A single glutamate, on a helix of the NYN domain-containing protein from Nocardioides cavernae, lies where the binding loops of a nanobody meet. That protein is our target, and the nanobody is our binder. Every structure and change in binding here comes from a computational prediction, and none has been observed.

The target: MSAAPVVTLDAPEDPVPLPGGPRATAQQHDVIGSVGPITALLWDLDNVTTKWRHLPELVAVLGEFAGPHAPKIAAGRRSTARRWAPLLNECGFETHSGGRSKSGADRQLLVRARQLHRSGVHRFLLASNDGDLARVAKLGELHVVTLDRRHVSQRLVGCASSIVVLRPIPALAHPESAAWTLGDVTPHA

The starting nanobody: QVQLVESGGGLVQAGGSLRLSCAASGSIFSKLSVGWYRQAPGKQREVVATSNTAGITPYADSVKGRFTISRDNDKNTVDLQMNNLKPEDTADYYCRALRIIEFLNAKTYWGQGTQVTVSS

Predicted starting complex, target first:
Amino acid sequence: MSAAPVVTLDAPEDPVPLPGGPRATAQQHDVIGSVGPITALLWDLDNVTTKWRHLPELVAVLGEFAGPHAPKIAAGRRSTARRWAPLLNECGFETHSGGRSKSGADRQLLVRARQLHRSGVHRFLLASNDGDLARVAKLGELHVVTLDRRHVSQRLVGCASSIVVLRPIPALAHPESAAWTLGDVTPHA
Amino acid sequence: QVQLVESGGGLVQAGGSLRLSCAASGSIFSKLSVGWYRQAPGKQREVVATSNTAGITPYADSVKGRFTISRDNDKNTVDLQMNNLKPEDTADYYCRALRIIEFLNAKTYWGQGTQVTVSS
């Protein structure tokens, strides 16, 4: 007879993501065509967010910055997570509901970050301004993605290896001359 | 550098179909995230559909089930098949490529655009 170890109430091991999407894993084997360290993307859906019509671009840009095989974790309040989950799941995100409280989403991201760290992930791309998530820096190299540098908490500024500011696409008559996209602007450019 | 040229725009009746094509040159196309965007007069440019390097193709909610993006890495093209067109689809359509140069360093390329007009 073998029994699984008993998990304490303070450290849930297996958060349950919203249905219809993948379970994000840090692949333990070599990834074909991959060079450099595995990065996990952690996305706080209620914190770094955009209008629904721009959401597919934000999803695409964040995914490309993390890499084609990166574990991608998203979490938000129940209403946000459920609304976005069909798109996010289709795009390879593991999507979590944090329930009604804002701290529930942060807890989901931290639990998954610790699990990914134990699986060999030591670089994290964090889409959040929230200083409570600065604890991710204890697990590895932390890079913060934001839509407004001024919103980034001082706790994150103090521990992040870099802060990347994404810009929305501006309304332009000519796309080649002054086009702005998510990901066109590096910090302090 | 990457150059993108769109074609296939025009005037079409509501309920009709068009196929837009974007040809890319001077690049390692298979390593580009490519997509179609549109901008109606007086509105902000919005994403329509993308095709990332892992083969994932997110769509704007307003076009799901009607539009299909496809890429051909051998021909260096990304196409947008647009079915059941509505007047609300009237816009300039732009091809965009995103190239990741290194971690957190990316370059974006835009085409010149092609006009789609859907009459009722």
């Amino acid at each position: 007879m073998s029994a699984a170890p008993v998990v304490t109430l303070d450290a849930p091991e297996d958060p349950v993501p919203l249905p219809g999407g993948p379970r994000a894993t840090a692949q333990q084997h070599d990834v074909i065509g991959s060079v450099g360290p595995i990065t996990a993307l952690l996305w706080d859906l209620d914190n770094v967010t955009t209008k629904w019509r721009h959401l597919p671009e934000l999803v695409a840009v964040l995914g490309e910055f993390a890499g084609p095989h990166a574990p991608k974790i998203a979490a938000g309040r129940r209403s946000t997570a459920r609304r976005w989950a069909p798109l996010l799941n289709e795009c390879g995100f593991e999507t979590h509901s944090g329930g009604r409280s804002k701290s529930g989403a942060d807890r989901q991201l931290l639990v998954r970050a610790r699990q990914l760290h134990r699986s060999g992930v030591h670089r994290f791309l964090l889409a959040s301004n929230d200083g409570d998530l600065a604890r991710v820096a204890k697990l590895g190299e932390l890079h913060v993605v934001t839509l407004d540098r001024r919103h980034v908490s001082q706790r994150l500024v103090g521990c992040a290896s870099s802060i990347v500011v994404l810009r929305p696409i501006p309304a332009l008559a000519h796309p080649e001359s002054a086009a702005w996209t998510l990901g066109d602007v590096t910090p302090h450019a | 550098q990457v150059q993108l040229v769109e074609s296939g725009g025009g005037l079409v009746q509501a309920g009709g179909s068009l196929r837009l094509s974007c040809a890319a040159s001077g690049s390692i196309f298979s390593k580009l995230s490519v997509g179609w965007y549109r901008q109606a007069p007086g509105k902000q440019r919005e994403v329509v559909a993308t095709s990332n390097t892992a083969g994932i193709t997110p769509y704007a909610d307003s076009v799901k089930g009607r539009f299909t993006i496809s890429r051909d890495n051998d021909k260096n093209t990304v196409d947008l098949q647009m079915n059941n067109l509505k007047p609300e689809d009237t816009a300039d359509y732009y091809c965009r490529a995103l190239r990741i140069i290194e971690f957190l360093n990316a370059k974006t390329y835009w085409g010149q655009g092609t006009q789609v007009t859907v009459s009722s």

Numbering runs sequentially along each chain, with no antibody scheme. The glutamate is the target's E64. Each mutation changes the binder, and each mutant is compared with the baseline, the best design so far.

Q: The binder's P58, in CDR2, rests on the target's C91. How does P58D change binding?

A: It is predicted to erode binding severely, and no reliable pose emerges. A likely reason is that aspartate brings a charge, costly to strip of water, against a nonpolar spot. Proline stays.

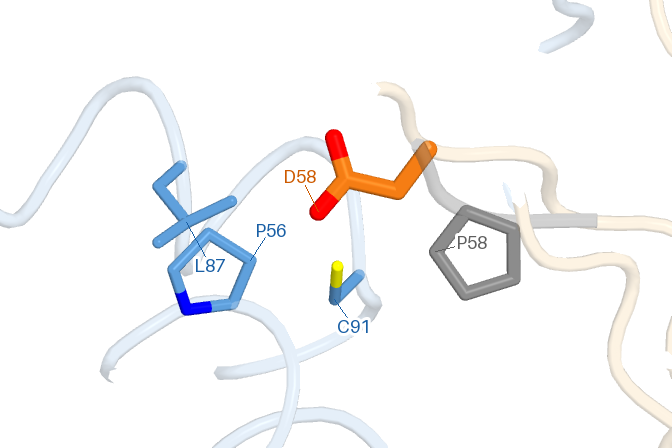
P58D near the target's P56, L87 and C91, with the old side chain gray, the new one orange and target residues blue. Each close-up shows one of several predicted models, with close polar atoms joined by dashes; the text goes by what most predictions agree on, which may be fewer bonds.

Q: L98, in CDR3, lies against the target's E64. Is L98K an improvement on the baseline?

A: No, it is a large predicted step backward, with no convincing complex. Lysine beside glutamate sounds attractive, but this position may need leucine's compact, nonpolar shape more than a charge partner.

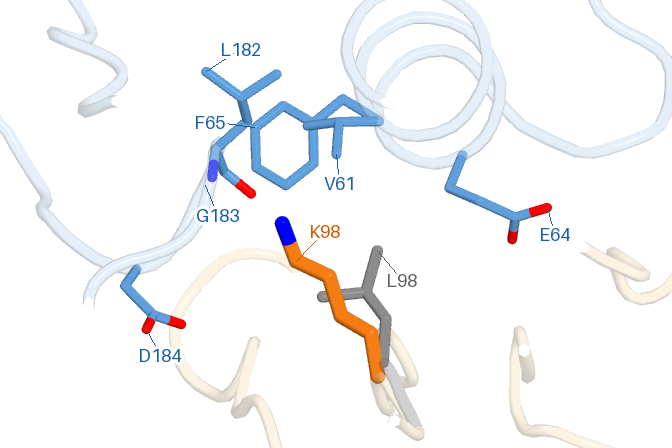
L98K laid onto the baseline pose, near the target's V61, E64 and F65.

Q: T108, in CDR3, hydrogen-bonds to the target's T181. What does T108R do to binding?

A: It impairs predicted binding. The binder shifts, and the arginine forms a salt bridge with the target's D10 in place of the bond to T181. Apparently the new pairing does not repay that rearrangement.

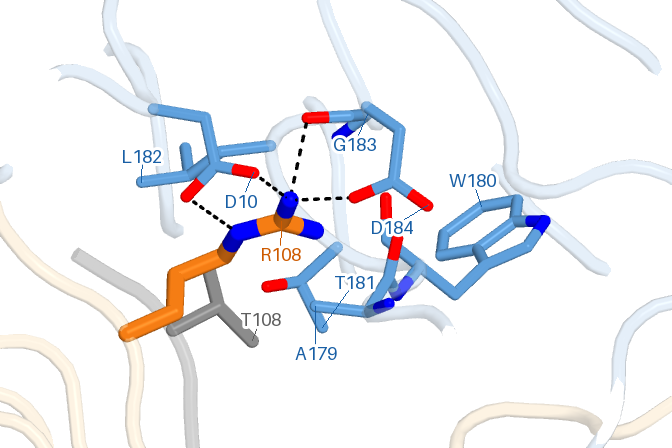
T108R with the target's D10 and the stretch from A179 to D184.

Q: N52, in CDR2, also touches the target's E64. Would N52L hurt the binder's grip?

A: No, we expect no real effect. Leucine settles on the target's A60, while the binder's T53 picks up E64 and its Q44 hydrogen-bonds to the target's E176. These changes seem to balance out, and the baseline stands.

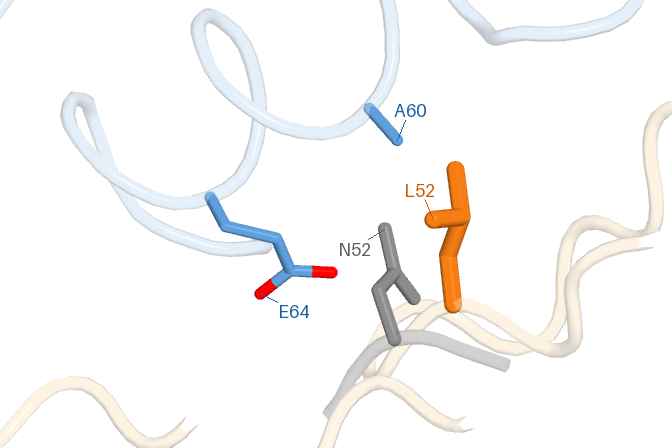
N52L beside the target's A60 and E64.

Q: Now combine N52L with S33A, in CDR1. Both original residues contact the target's E64. Is this mutant going to bind worse?

A: No, it is predicted to bind better. In an adjusted pose, A33 keeps its hold on the target's E64, and L52 covers both A60 and E64. The binder's T53 also meets E64, and its L98 reaches the target's V61. Since N52L alone is neutral, S33A makes the difference in this pairing, perhaps because dropping the hydroxyl lets the loops sit closer to the helix. Both mutations enter the baseline.

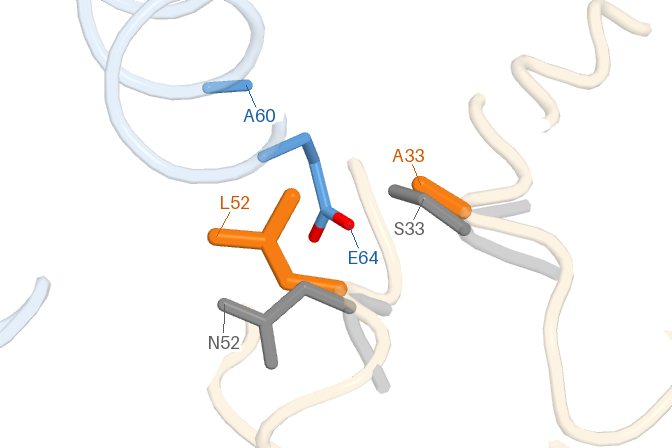
S33A and N52L with the target's A60 and E64.

Q: Y59, in CDR2, grazes the target's P56, while L98 now leans on the target's V61 and E64. How do Y59K and L98G together change binding?

A: They erode it badly in the prediction, leaving no dependable pose. Glycine removes the side chain that lay on the helix, a plausible cause, but we cannot separate its effect from that of Y59K.

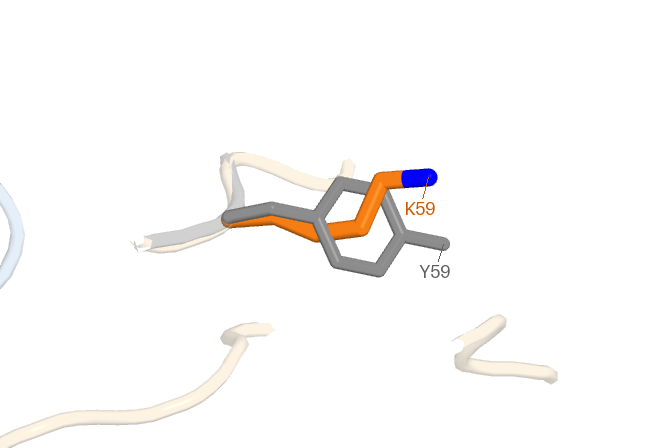
Y59K laid onto the baseline pose, with no target residue near enough to draw.

Q: L104, in CDR3, sits on the target's strand residues H143 and V164. Is L104H an improvement?

A: No, the computed binding takes a long step backward. The pose moves, histidine ends up on the target's V7, and the binder's L98 loses E64. The strand surface probably suits a greasy side chain better than a polar ring.

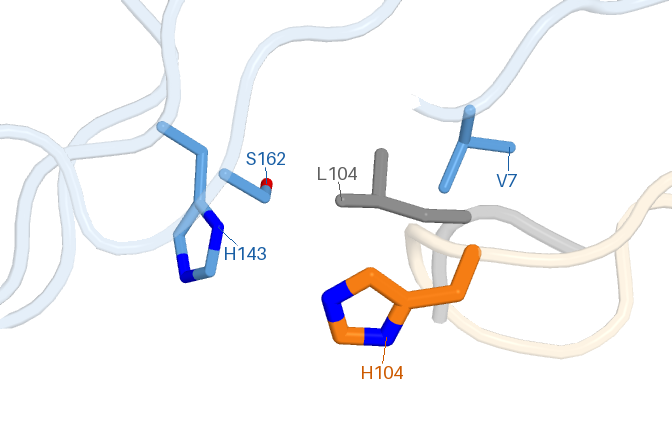
L104H, with the old binder laid onto the new pose, near the target's V7, H143 and S162.

Q: Return to L98, against the target's V61 and E64. What does L98F do to binding?

A: It greatly impairs modelled binding, and no trustworthy pose is found. Phenylalanine is nonpolar too, so greasiness alone seems insufficient. Taken with the lysine and glycine mutants, this suggests a space fitted to leucine's size and shape.

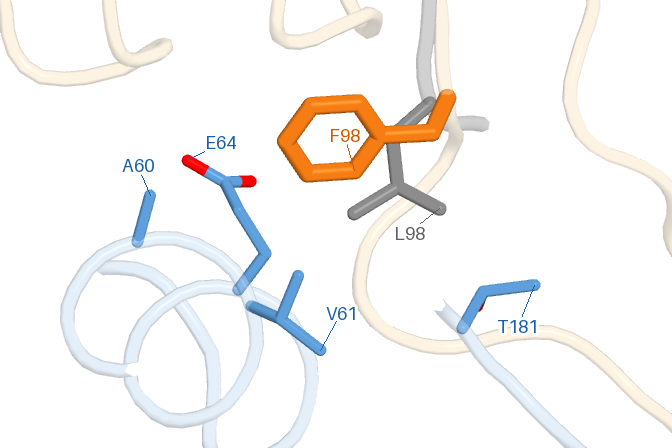
L98F laid onto the baseline pose, near the target's A60, V61, E64 and T181.

Q: P58 touches the target's C91. R96, in CDR3, forms a salt bridge with the target's E57 and a hydrogen bond to the backbone of W180. Would P58L with R96H hurt?

A: No, the predicted effect is negligible. With the binder repositioned, L58 spreads over the target's P56, A60 and C91, while H96 finds no lasting partner and L98 lets go of V61. Extra nonpolar contact may be offsetting the lost salt bridge, though neither mutation is tested alone. We keep the baseline.

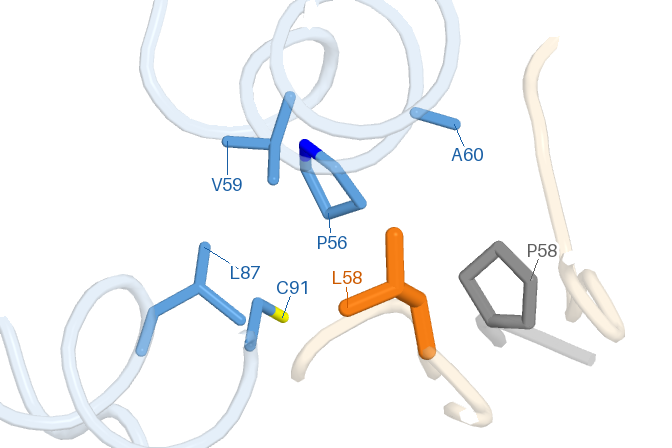
P58L among the target's P56, V59, A60, L87 and C91.

Q: K107, in CDR3, has no stable contact with the target. Is K107G going to bind worse?

A: Yes, far worse by prediction, with no credible pose. The contacts do not explain this. Glycine may make the loop too flexible, or the positive charge may matter at a distance.

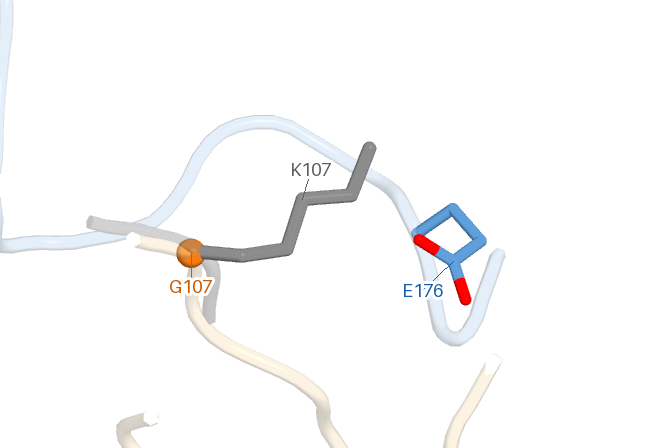
K107G laid onto the baseline pose, near the target's E176.

Q: In CDR2, T50 brushes the target's A60, and L52 covers A60 and E64. How does T50G, together with the reversion L52N, change binding?

A: The pair is expected to erode binding. The pose shifts, G50 has no persistent contact, and N52 only skims the target's E64. The binder's T53 loses E64 and its L98 loses V61, undoing the packing gained earlier. That fits a role for leucine at 52, but T50G may share the blame.

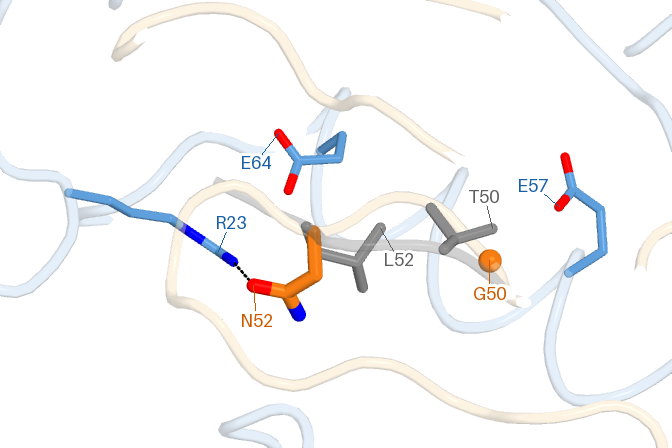
T50G and L52N, with the old binder laid onto the new pose, near the target's R23, E57 and E64.

Q: R96 holds the target's E57 and W180, and F103, in CDR3, lies on the target's T39, R123 and H143. Is R96Q with F103Y an improvement?

A: No, it is a major predicted setback, without a well-defined complex. Glutamine cannot make the salt bridge, and tyrosine adds a hydroxyl that may not fit against the strands. Either could be responsible.

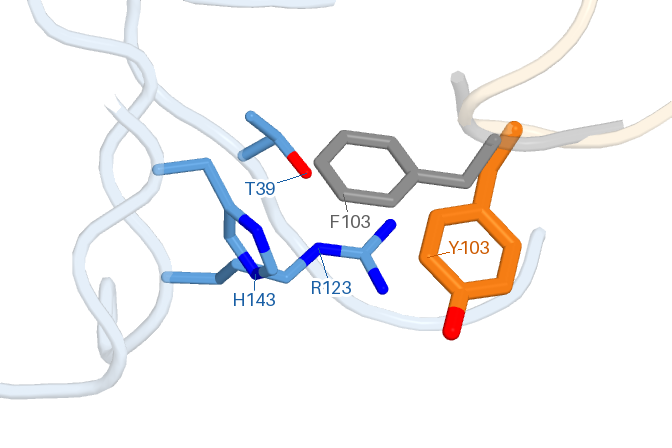
F103Y laid onto the baseline pose, with the target's T39, R123 and H143.

Q: Suppose R96 stays, and F103Y is paired with P58M. The old phenylalanine meets the target's T39, R123 and H143, and the proline meets C91. What does this do to binding?

A: It sharply impairs predicted binding, and again no pose is reliable. F103Y is common to both mutants, and other changes at 58 and 96 are tolerated together, so suspicion falls on tyrosine. Without a single mutant, that remains an inference.

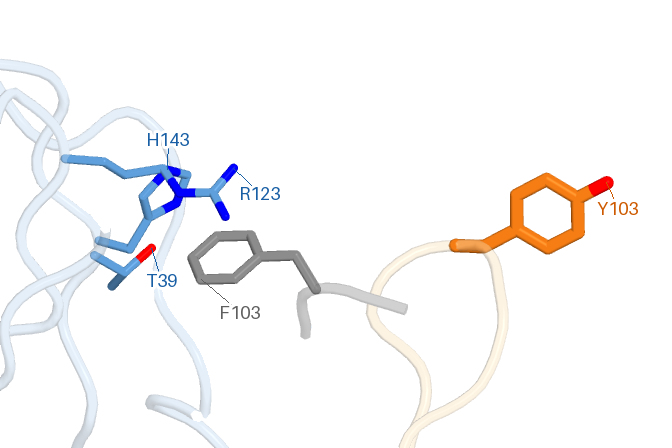
F103Y in this mutant, laid onto the baseline pose beside the target's T39, R123 and H143.

Q: In the current baseline, T108 makes only glancing contact with the target's T181. Would T108Y hurt?

A: No, it should actually help, according to the prediction. The binder resettles, with tyrosine lightly touching the target's V61 and F65. Such faint contacts hardly explain the gain, though an uncharged ring may suit these nonpolar neighbours better than threonine or arginine does. T108Y joins the baseline.

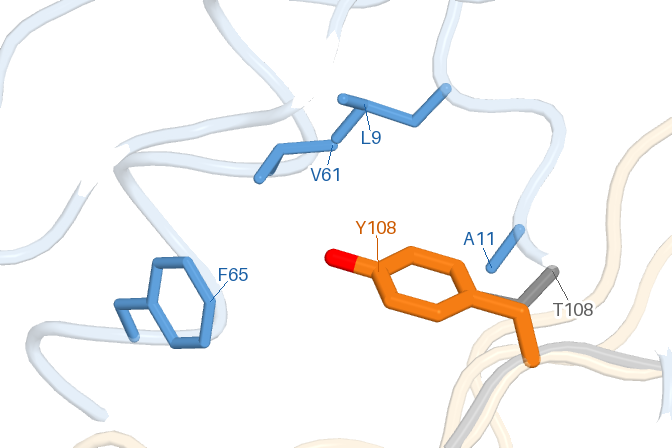
T108Y, with the old binder laid onto the new pose, near the target's L9, A11, V61 and F65.

Q: I100, in CDR3, nestles against the target's E64 and F65. Is I100R going to bind worse?

A: Yes, much worse in the model. Arginine hydrogen-bonds to the backbone of both residues and touches F65 and G67. But the pose moves, and the binder's V47 and A54 lose the target's E57 and P68, respectively. Accommodating the long, charged side chain seems to cost packing elsewhere.

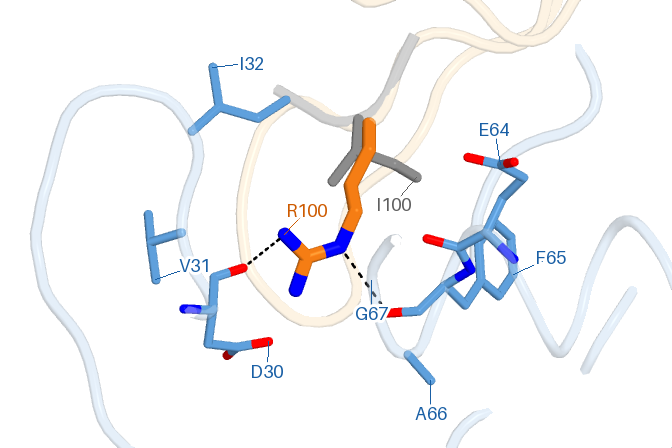
I100R beside the target's E64, F65, A66 and G67.

Q: I56, in CDR2, contacts the target's C91. How does I56N change binding?

A: It boosts predicted binding. The pose adjusts, and asparagine keeps the contact with C91 while adding a hydrogen bond to the backbone of the target's E90. Backbone carbonyls at the end of a helix often lack partners, which may explain why a small amide suits this spot. The mutation is kept.

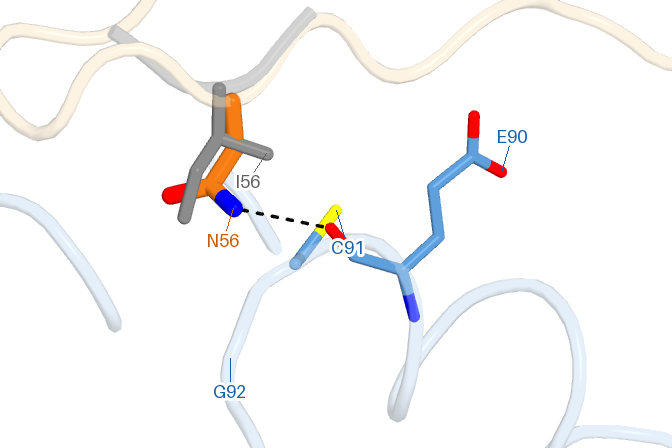
I56N with the target's E90, C91 and G92.

The best design overall carries S33A, N52L, I56N and T108Y. It is predicted to bind far better than the starting nanobody, with a confidently modelled interface.

Its sequence: QVQLVESGGGLVQAGGSLRLSCAASGSIFSKLAVGWYRQAPGKQREVVATSLTAGNTPYADSVKGRFTISRDNDKNTVDLQMNNLKPEDTADYYCRALRIIEFLNAKYYWGQGTQVTVSS

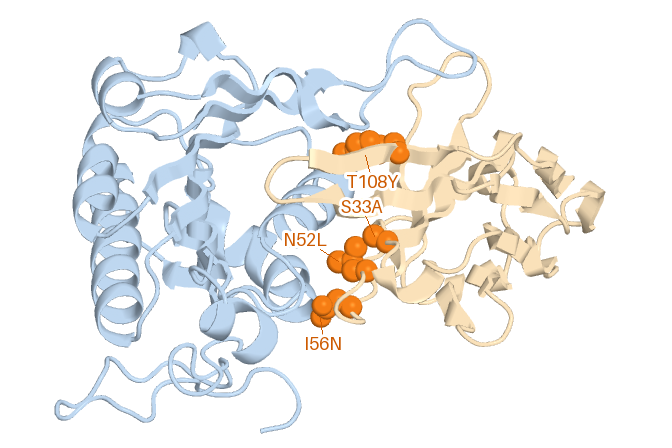
The final complex, with the target pale blue, the binder pale orange and the side chains that differ from the start as orange spheres.

So what does this target want? Along its helix from A60 to F65, the predictions favor snug nonpolar side chains: the binder's A33 and L52 as a pair, with L98 and I100. The hydrogen bonds to E64 come from the binder's T53. On the target's strands, they favor hydrophobic residues, with F103 over T39, R123 and H143, and L104 over L125, H143 and V164.

Near the target's C91, they favor a small amide at binder position 56 and proline at 58, where leucine is tolerated alongside R96H. At 108 they favor tyrosine, which in the final complex lies on the target's I169, W180 and T181 and hydrogen-bonds to the W180 backbone. The binder's R96 and K64 retain salt bridges to the target's E57 and E90, respectively.

The predictions argue against new charges at binder positions 58, 98, 100 and 108, even where an opposite charge is nearby. They also disfavor phenylalanine at 98, histidine at 104, glycine at 107 and, less certainly, tyrosine at 103.